# A nanobody against a plant RING domain

The surface this nanobody covers is mostly helical, with hydrophobic patches set among acidic and polar side chains. It belongs to a RING-type domain-containing protein from Malvoideae.

Target sequence: MPENPLIPDIAQRFDLDEAITMPENPKTRLEEVAGMVCDMPEVDQAAGSCSVCMESFGKSEEIARRVSCGHVYHHNCITNWLLNGNGDSCPLCRREISGRSMI

Starting nanobody: QVQLQESGGGLVQAGGSLRLSCAASGSIYLFLSMGWYRQAPGKQRELLASIHLRGRITYADSVKDRFTISRDNAKNTVYLQINSLKPEDTAVYYCNSRYLNRNVRLQQYWGQGTQVTVSS

Modelled complex:
Amino acid sequence: MPENPLIPDIAQRFDLDEAITMPENPKTRLEEVAGMVCDMPEVDQAAGSCSVCMESFGKSEEIARRVSCGHVYHHNCITNWLLNGNGDSCPLCRREISGRSMI
Amino acid sequence: QVQLQESGGGLVQAGGSLRLSCAASGSIYLFLSMGWYRQAPGKQRELLASIHLRGRITYADSVKDRFTISRDNAKNTVYLQINSLKPEDTAVYYCNSRYLNRNVRLQQYWGQGTQVTVSS
């Protein structure tokens, strides 16, 4: 596991033959995910808990984000999920997140 | 650490215009968004406009015909052009910015505010 998957040297951890078919550099993926999450509506005073971290939304002043399927997560939680996940899907229902993709 | 410097407020007659600026300085890893808010005495702070990493812009319905947000990426500066000002627009105007730090965690910063006073 890379120490920081957002560092520009992530290409050193990949097979060079795969680089031809791979996404752009890691900063491009970070910017893509950041843009998707940034476009998600904020939810003020969200009820319940974030299913990624299992912490209550009301326990901290962390910003909550609503994905296109309606599920709500902490900003940092959904960001890290998308950076580490296989695909751009909701952690709970696996539906495609509209902030990145065409519907 | 990021610092925000607001400017461009002041006293203006009804029907006039102002251009507010918010300059960000300091260690910025990844810009996410910038928003302009205002708060009048005795009122709750309200979001007026925001601009996001991919250029998406949102406006509050109350101001969308009169206010324009824009960003100068080279200067890390966001502007709010506020036109056709009314006495009801009198408030302290704040910028808010959000960035990811190098640990991929959201950081949020507020400016000190700039007063806009609209006289009839």
């Amino acid at each position: 596991m890379p120490e920081n998957p957002l560092i520009p040297d992530i290409a050193q951890r990949f097979d060079l033959d795969e680089a031809i078919t791979m996404p752009e550099n890691p900063k491009t993926r970070l910017e893509e995910v950041a843009g998707m999450v940034c476009d998600m509506p904020e939810v003020d005073q969200a009820a319940g808990s974030c299913s990624v971290c299992m912490e209550s939304f009301g326990k901290s002043e962390e910003i909550a984000r609503r994905v296109s399927c309606g599920h709500v997560y902490h900003h940092n939680c959904i960001t890290n999920w998308l950076l580490n996940g296989n695909g751009d899907s909701c952690p709970l229902c696996r539906r495609e997140i509209s902030g990145r993709s065409m519907i | 650490q990021v610092q925000l410097q607001e400017s461009g407020g002041g006293l203006v007659q009804a029907g006039g215009s102002l251009r507010l600026s918010c300059a960000a300085s300091g260690s910025i890893y990844l810009f996410l968004s910038m928003g302009w808010y205002r708060q009048a005495p005795g009122k709750q702070r309200e979001l007026l406009a925001s601009i996001h990493l991919r250029g998406r812009i949102t406006y509050a319905d109350s101001v969308k015909d009169r206010f324009t947000i824009s960003r100068d990426n080279a200067k890390n500066t966001v502007y709010l052009q506020i036109n056709s000002l009314k006495p009801e627009d009198t408030a302290v105007y704040y910028c808010n910015s959000r960035y990811l730090n190098r640990n991929v965690r959201l950081q949020q910063y507020w400016g000190q505010g700039t007063q806009v006073t609209v006289s009839s």

Every structure and outcome here comes from a computer model's assessment of the interface, with nothing measured. Numbering runs sequentially along each chain, without an antibody scheme. Substitutions are always in the binder, and each round builds on, and is compared with, the best design so far.

## The three CDR loops

Round 1. What follows from Y to F at position 29, L to M at 53 and L to M at 106? Y29 touches target L30, L53 touches target A34, and L106 lies against target I63 and H75, its backbone hydrogen-bonded to N76.

Prediction: The variant scores far below the start. The model cannot place it reliably, so no contacts explain the loss.

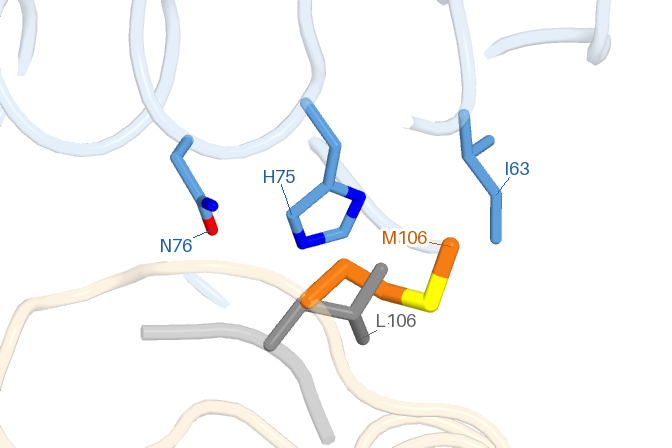
L to M at position 106, overlaid on the earlier pose near target I63, H75 and N76, with the old side chain gray, the new orange and target residues blue. Each close-up shows one of several predicted models, with close polar atoms joined by dashes; the text follows the consensus of the predictions, so the two can differ.

Round 2. What about L to V at position 53, R to H at 105 and L to N at 106? L53 meets target A34, R105 meets target N76, and L106 covers target I63 and H75.

Prediction: The trio is expected to destabilize the complex greatly. Its pose is uncertain, though polar asparagine may be a poor partner for I63.

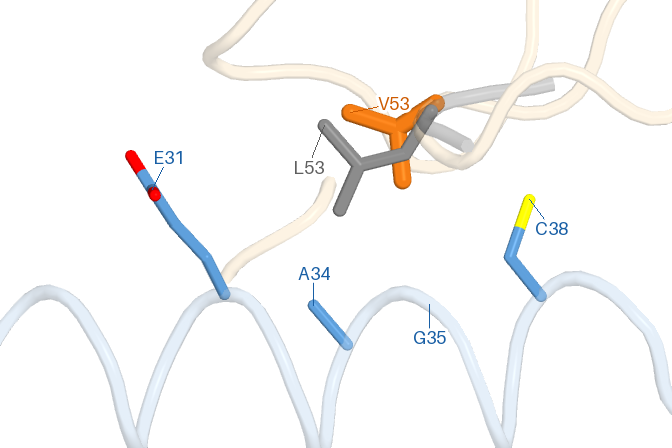
L to V at position 53, overlaid near target E31, A34, G35 and C38.

Round 3. How do L to F at position 30, R to K at 102 and L to F at 106 fare? Binder L30 rests on target L30 and E31, R102 has no steady partner, and L106 meets target I63 and H75.

Prediction: They score below the start, without a dependable pose. The rings stay hydrophobic but may fit less well than leucine.

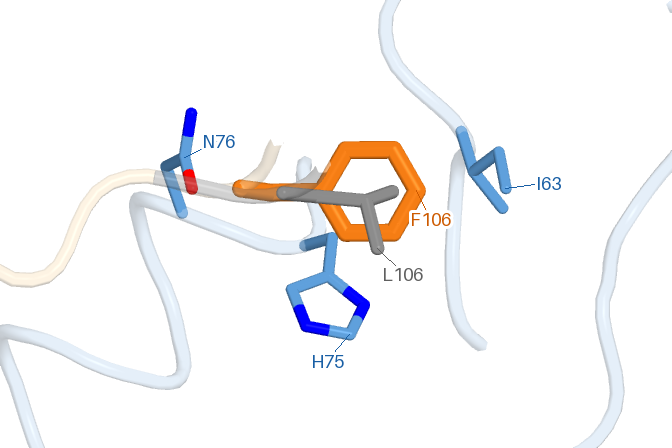
L to F at position 106, beside target I63, H75 and N76.

Round 4. What comes of Y to D at position 29, R to N at 98 and R to K at 102? Y29 touches target L30, while R102 lacks a lasting contact. R98 forms a salt bridge with target E42 and touches I63, close to the target's positive R65.

Prediction: A large destabilization is computed. Contacts are unresolved, but asparagine cannot keep the salt bridge, and aspartate probably suits a leucine neighbor poorly.

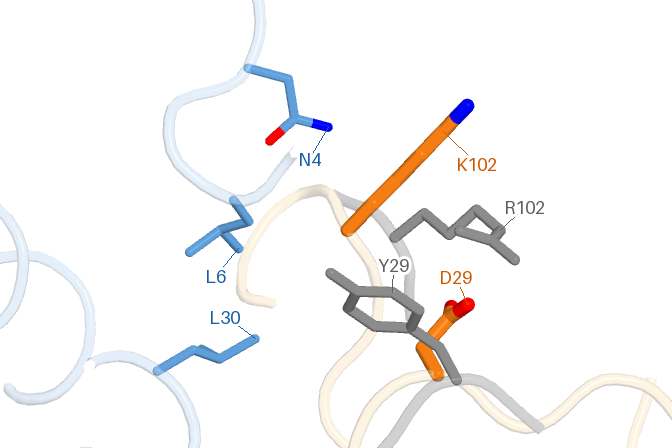
Y to D at position 29 and R to K at 102, overlaid near target N4, L6 and L30.

Round 5. What happens with R to P at position 54 and L to P at 100? R54 lies against target G35, and L100 grazes target L30, A34 and H75.

Prediction: This pair scores far below the start and finds no reliable placement. Proline restricts the backbone and could distort either loop.

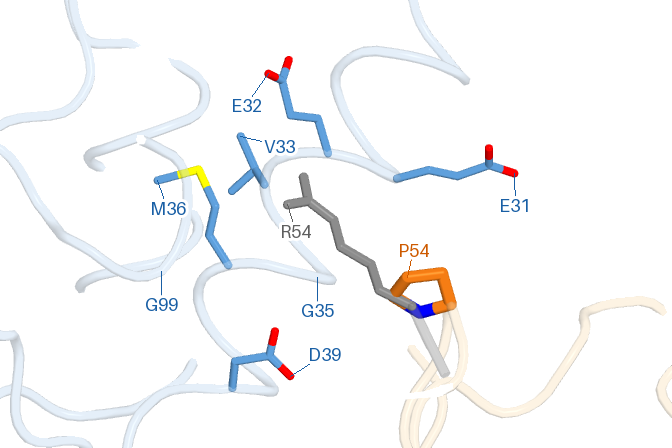
R to P at position 54, overlaid near target G35, M36 and D39.

Round 6. How about Y to F at position 29, L to P at 53 and L to K at 106? Their respective target partners are L30, A34 and the I63/H75 patch.

Prediction: The set is expected to destabilize the complex severely. With no clear pose, a strained CDR2 and a charge against I63 are only possible causes.

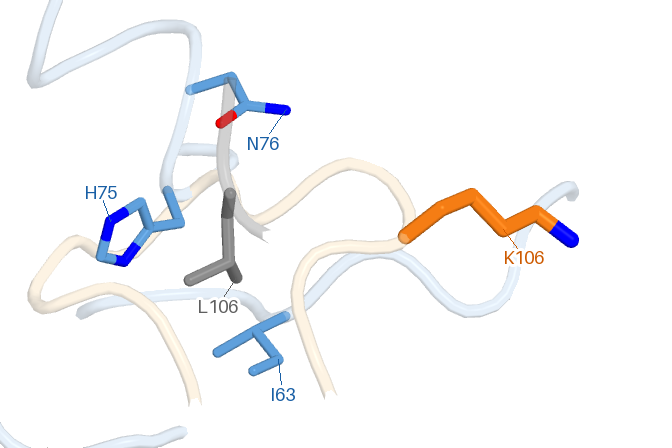
L to K at position 106, overlaid near target I63, H75 and N76.

Round 7. What do R to Q at position 54 and R to Y at 56 do? R54 touches target G35, while R56 hydrogen-bonds to the backbone of target C38 and forms a salt bridge with D39.

Prediction: The design lands far below the start, its geometry unsettled. Removing positive charges beside an acidic stretch plausibly costs attraction.

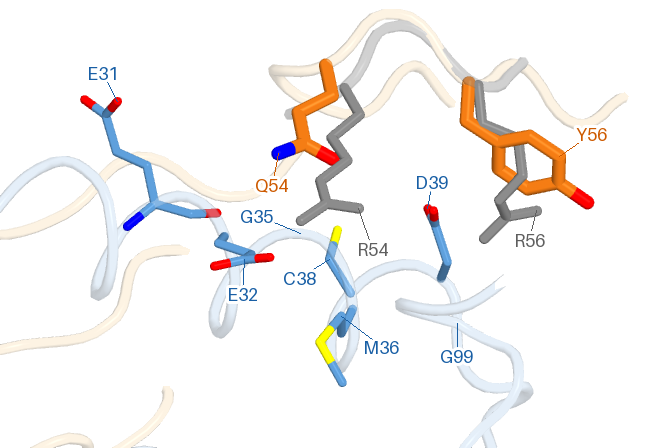
R to Q at position 54 and R to Y at 56, overlaid near target G35, C38 and D39.

## Around target L30 and N76

Round 8. Where do L to F at position 30, R to I at 102 and V to H at 104 lead? Binder L30 contacts target L30 and E31, R102 has no regular partner, and V104 brushes target L30, N76, T79, N80 and L83.

Prediction: They score below the start, and no trustworthy pose shows why.

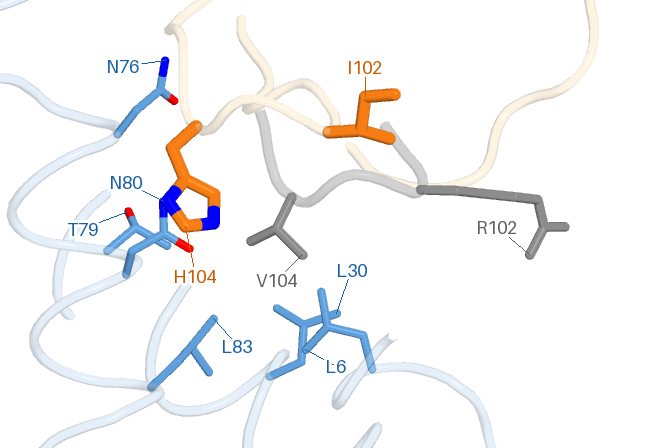
V to H at position 104 and R to I at 102, overlaid near target L30, N76, T79 and L83.

Round 9. What about L to F at position 30, L to H at 100 and L to E at 106? The first leucine meets target L30 and E31, the second skims L30, A34 and H75, and the third covers I63 and H75.

Prediction: Strong destabilization is expected. The model settles on no pose, but making CDR3 leucines polar may sacrifice hydrophobic contact.

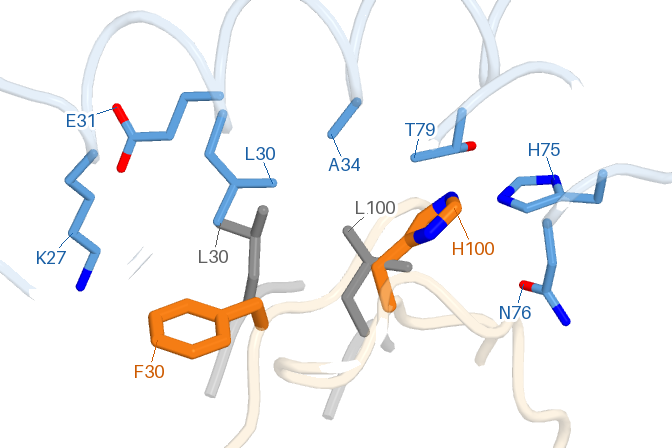
L to F at position 30 and L to H at 100, overlaid near target L30, E31, A34 and H75.

Round 10. How do R to S at position 102 and L to G at 106 fare? Only L106 steadily touches the target, at I63, H75 and N76.

Prediction: The result scores far below the start, with uncertain contacts. Glycine may leave the patch uncovered and loosen the loop.

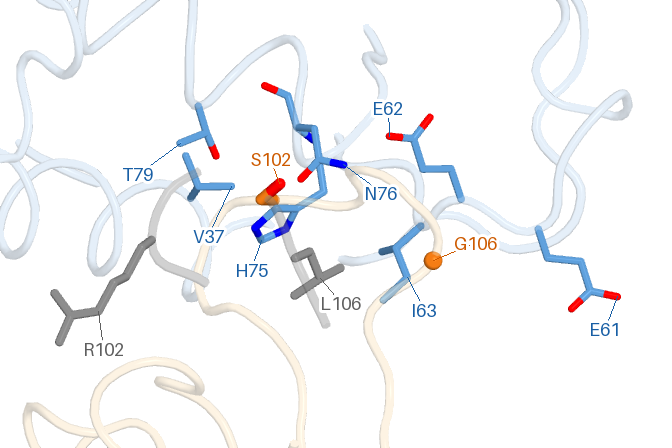
L to G at position 106 and R to S at 102, overlaid near target I63, H75 and N76.

Round 11. What follows from L to M at position 53, N to D at 101 and R to I at 105? L53 touches target A34, N101 has no steady partner, and R105 rests on target N76.

Prediction: These substitutions are predicted to stabilize the complex, and all carry forward. M53 reaches target G35 as well as A34, I105 keeps the N76 contact, and D101 still has no steady partner. Flexible methionine may fit the space these small helix residues leave, though its contribution is not isolated.

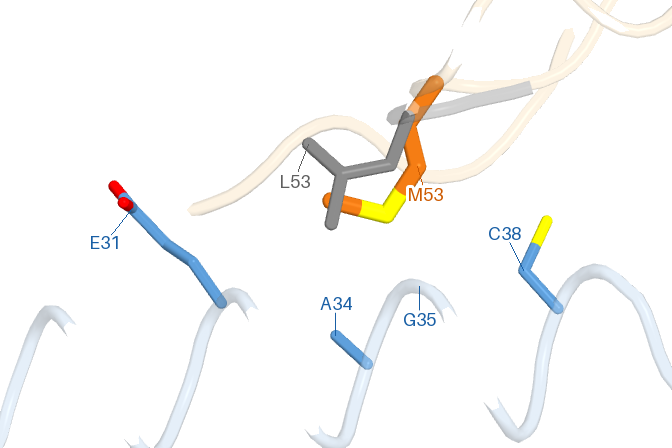
L to M at position 53, beside target E31, A34, G35 and C38.

Round 12. What happens with Y to F at position 29 and L to H at 30? Both old residues touch target L30, and binder L30 also meets target E31.

Prediction: The pair scores far below the best design so far and cannot be placed reliably. The missing hydroxyl, the more polar histidine or both could be responsible.

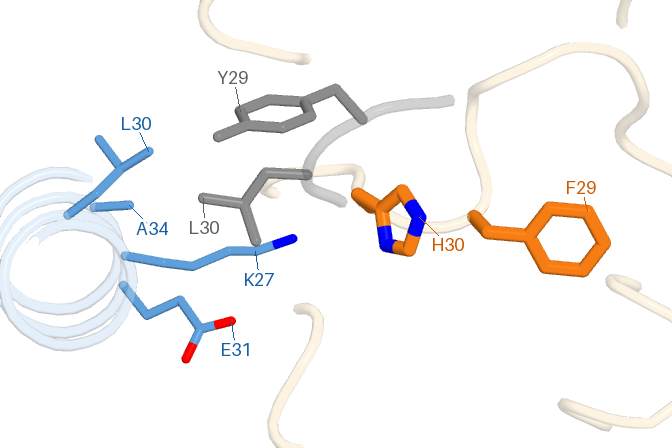
L to H at position 30 and Y to F at 29, overlaid near target K27, L30 and E31.

## The C38 edge and the I63 patch

Round 13. What do H to N at position 52 and I to S at 105 do? H52 leans on target C38, and I105 on target N76.

Prediction: They score above the best design so far, and both are kept. N52 still touches C38 and adds hydrogen bonds to its backbone and to target D39, while S105 only grazes N76. The pose shifts, with binder L32 regaining contact with C38 and R54 losing a hydrogen bond to the backbone of target G35. The amide's bonds may outweigh the losses.

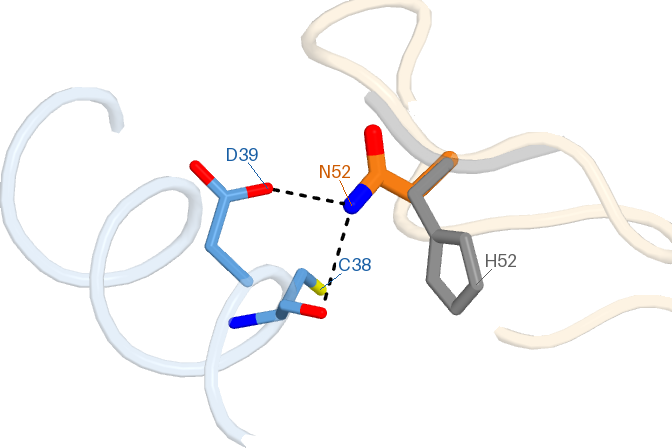
H to N at position 52 near target C38 and D39, with the old binder laid onto the new pose.

Round 14. How about Y to Q at position 99, S to I at 105 and L to M at 106? Y99 has no lasting contact, S105 skims target N76, and L106 covers target I63 and H75.

Prediction: The set is expected to stabilize the complex and becomes the best design so far. In a shifted pose, I105 restores packing against N76, M106 keeps leucine's contacts and backbone hydrogen bond, and Q99 has no steady partner. The restored packing may help, but no substitution can be credited alone.

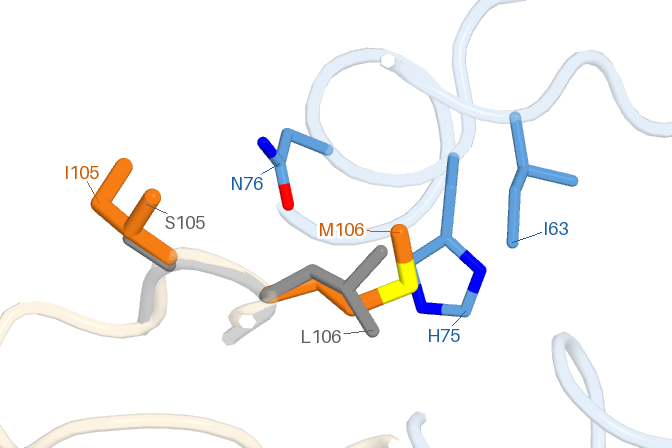
L to M at position 106 and S to I at 105, beside target I63, H75 and N76.

Round 15. What comes of L to P at position 32, R to Y at 54 and R to L at 98? L32 touches target C38. R54 now lies on target G35 and M36 and forms a salt bridge with D39, while R98 pairs with target E42.

Prediction: This variant scores far below the best design so far. No dependable pose emerges, but neither arginine's replacement can form a salt bridge, which is a likely cost.

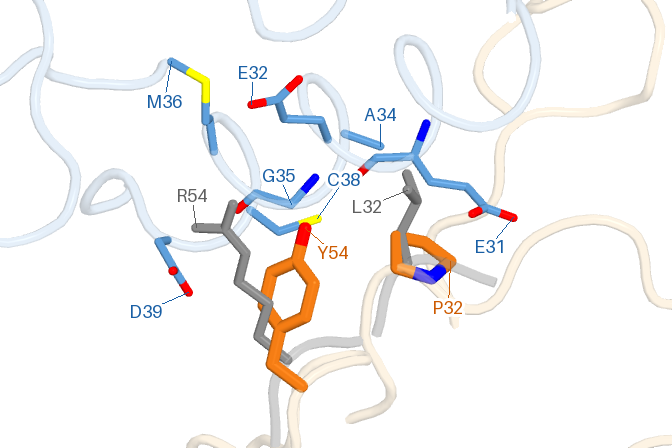
R to Y at position 54 and L to P at 32, overlaid near target G35, M36, C38 and D39.

Round 16. Where do L to V at position 32, R to L at 54 and I to V at 105 lead? L32 meets target C38, R54 meets target G35, M36 and D39, and I105 meets target N76.

Prediction: They are computed to destabilize the complex greatly, leaving its geometry uncertain. Leucine offers D39 no charge, and the shorter valines may fall short of their partners.

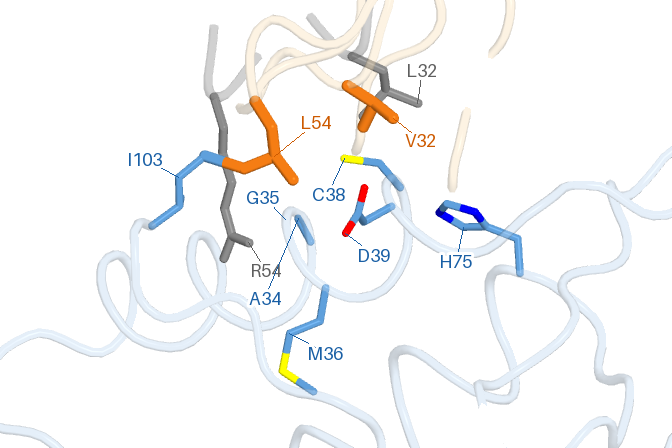
R to L at position 54 and L to V at 32, near target G35, M36, C38 and D39.

## The whole interface

The overall best is the round 14 design, which differs from the start by N52, M53, Q99, D101, I105 and M106. It scores far above the start, and its predicted interface is moderately confident.

Final nanobody: QVQLQESGGGLVQAGGSLRLSCAASGSIYLFLSMGWYRQAPGKQRELLASINMRGRITYADSVKDRFTISRDNAKNTVYLQINSLKPEDTAVYYCNSRQLDRNVIMQQYWGQGTQVTVSS

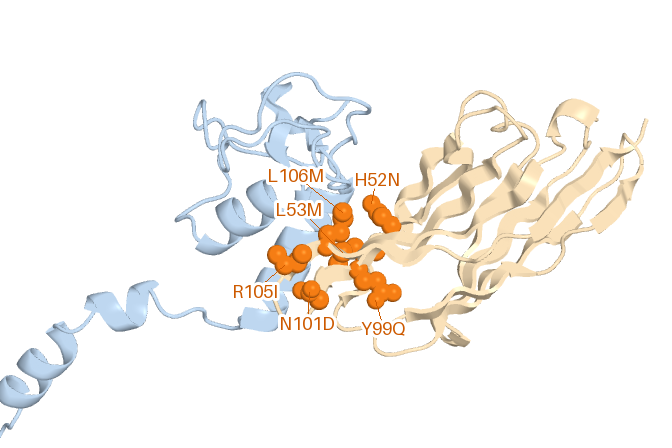
The final complex, with the target pale blue, the binder pale orange and side chains that differ from the start as orange spheres.

The predictions favor hydrophobic contact along the target's L30 to C38 stretch: binder Y29, L30 and V104 against target L30, M53 over E31, A34 and G35, and L32 on C38. In CDR3 they also favor nonpolar, nonaromatic side chains, with I105 on target N76 and M106 on I63 and H75. Polar partners complete the site: binder N52 hydrogen-bonds to target C38 and D39, R54 and R56 meet D39, and R98 pairs with E42.

Because substitutions always come in groups, the cautions are inferences. The methionines of round 1 both appear in the final design, which casts suspicion on their companion, Y to F at position 29. The predictions favor keeping binder Y29 and L30, retaining the arginines that face target D39 and E42, and avoiding loop prolines as well as polar residues or glycine at position 106.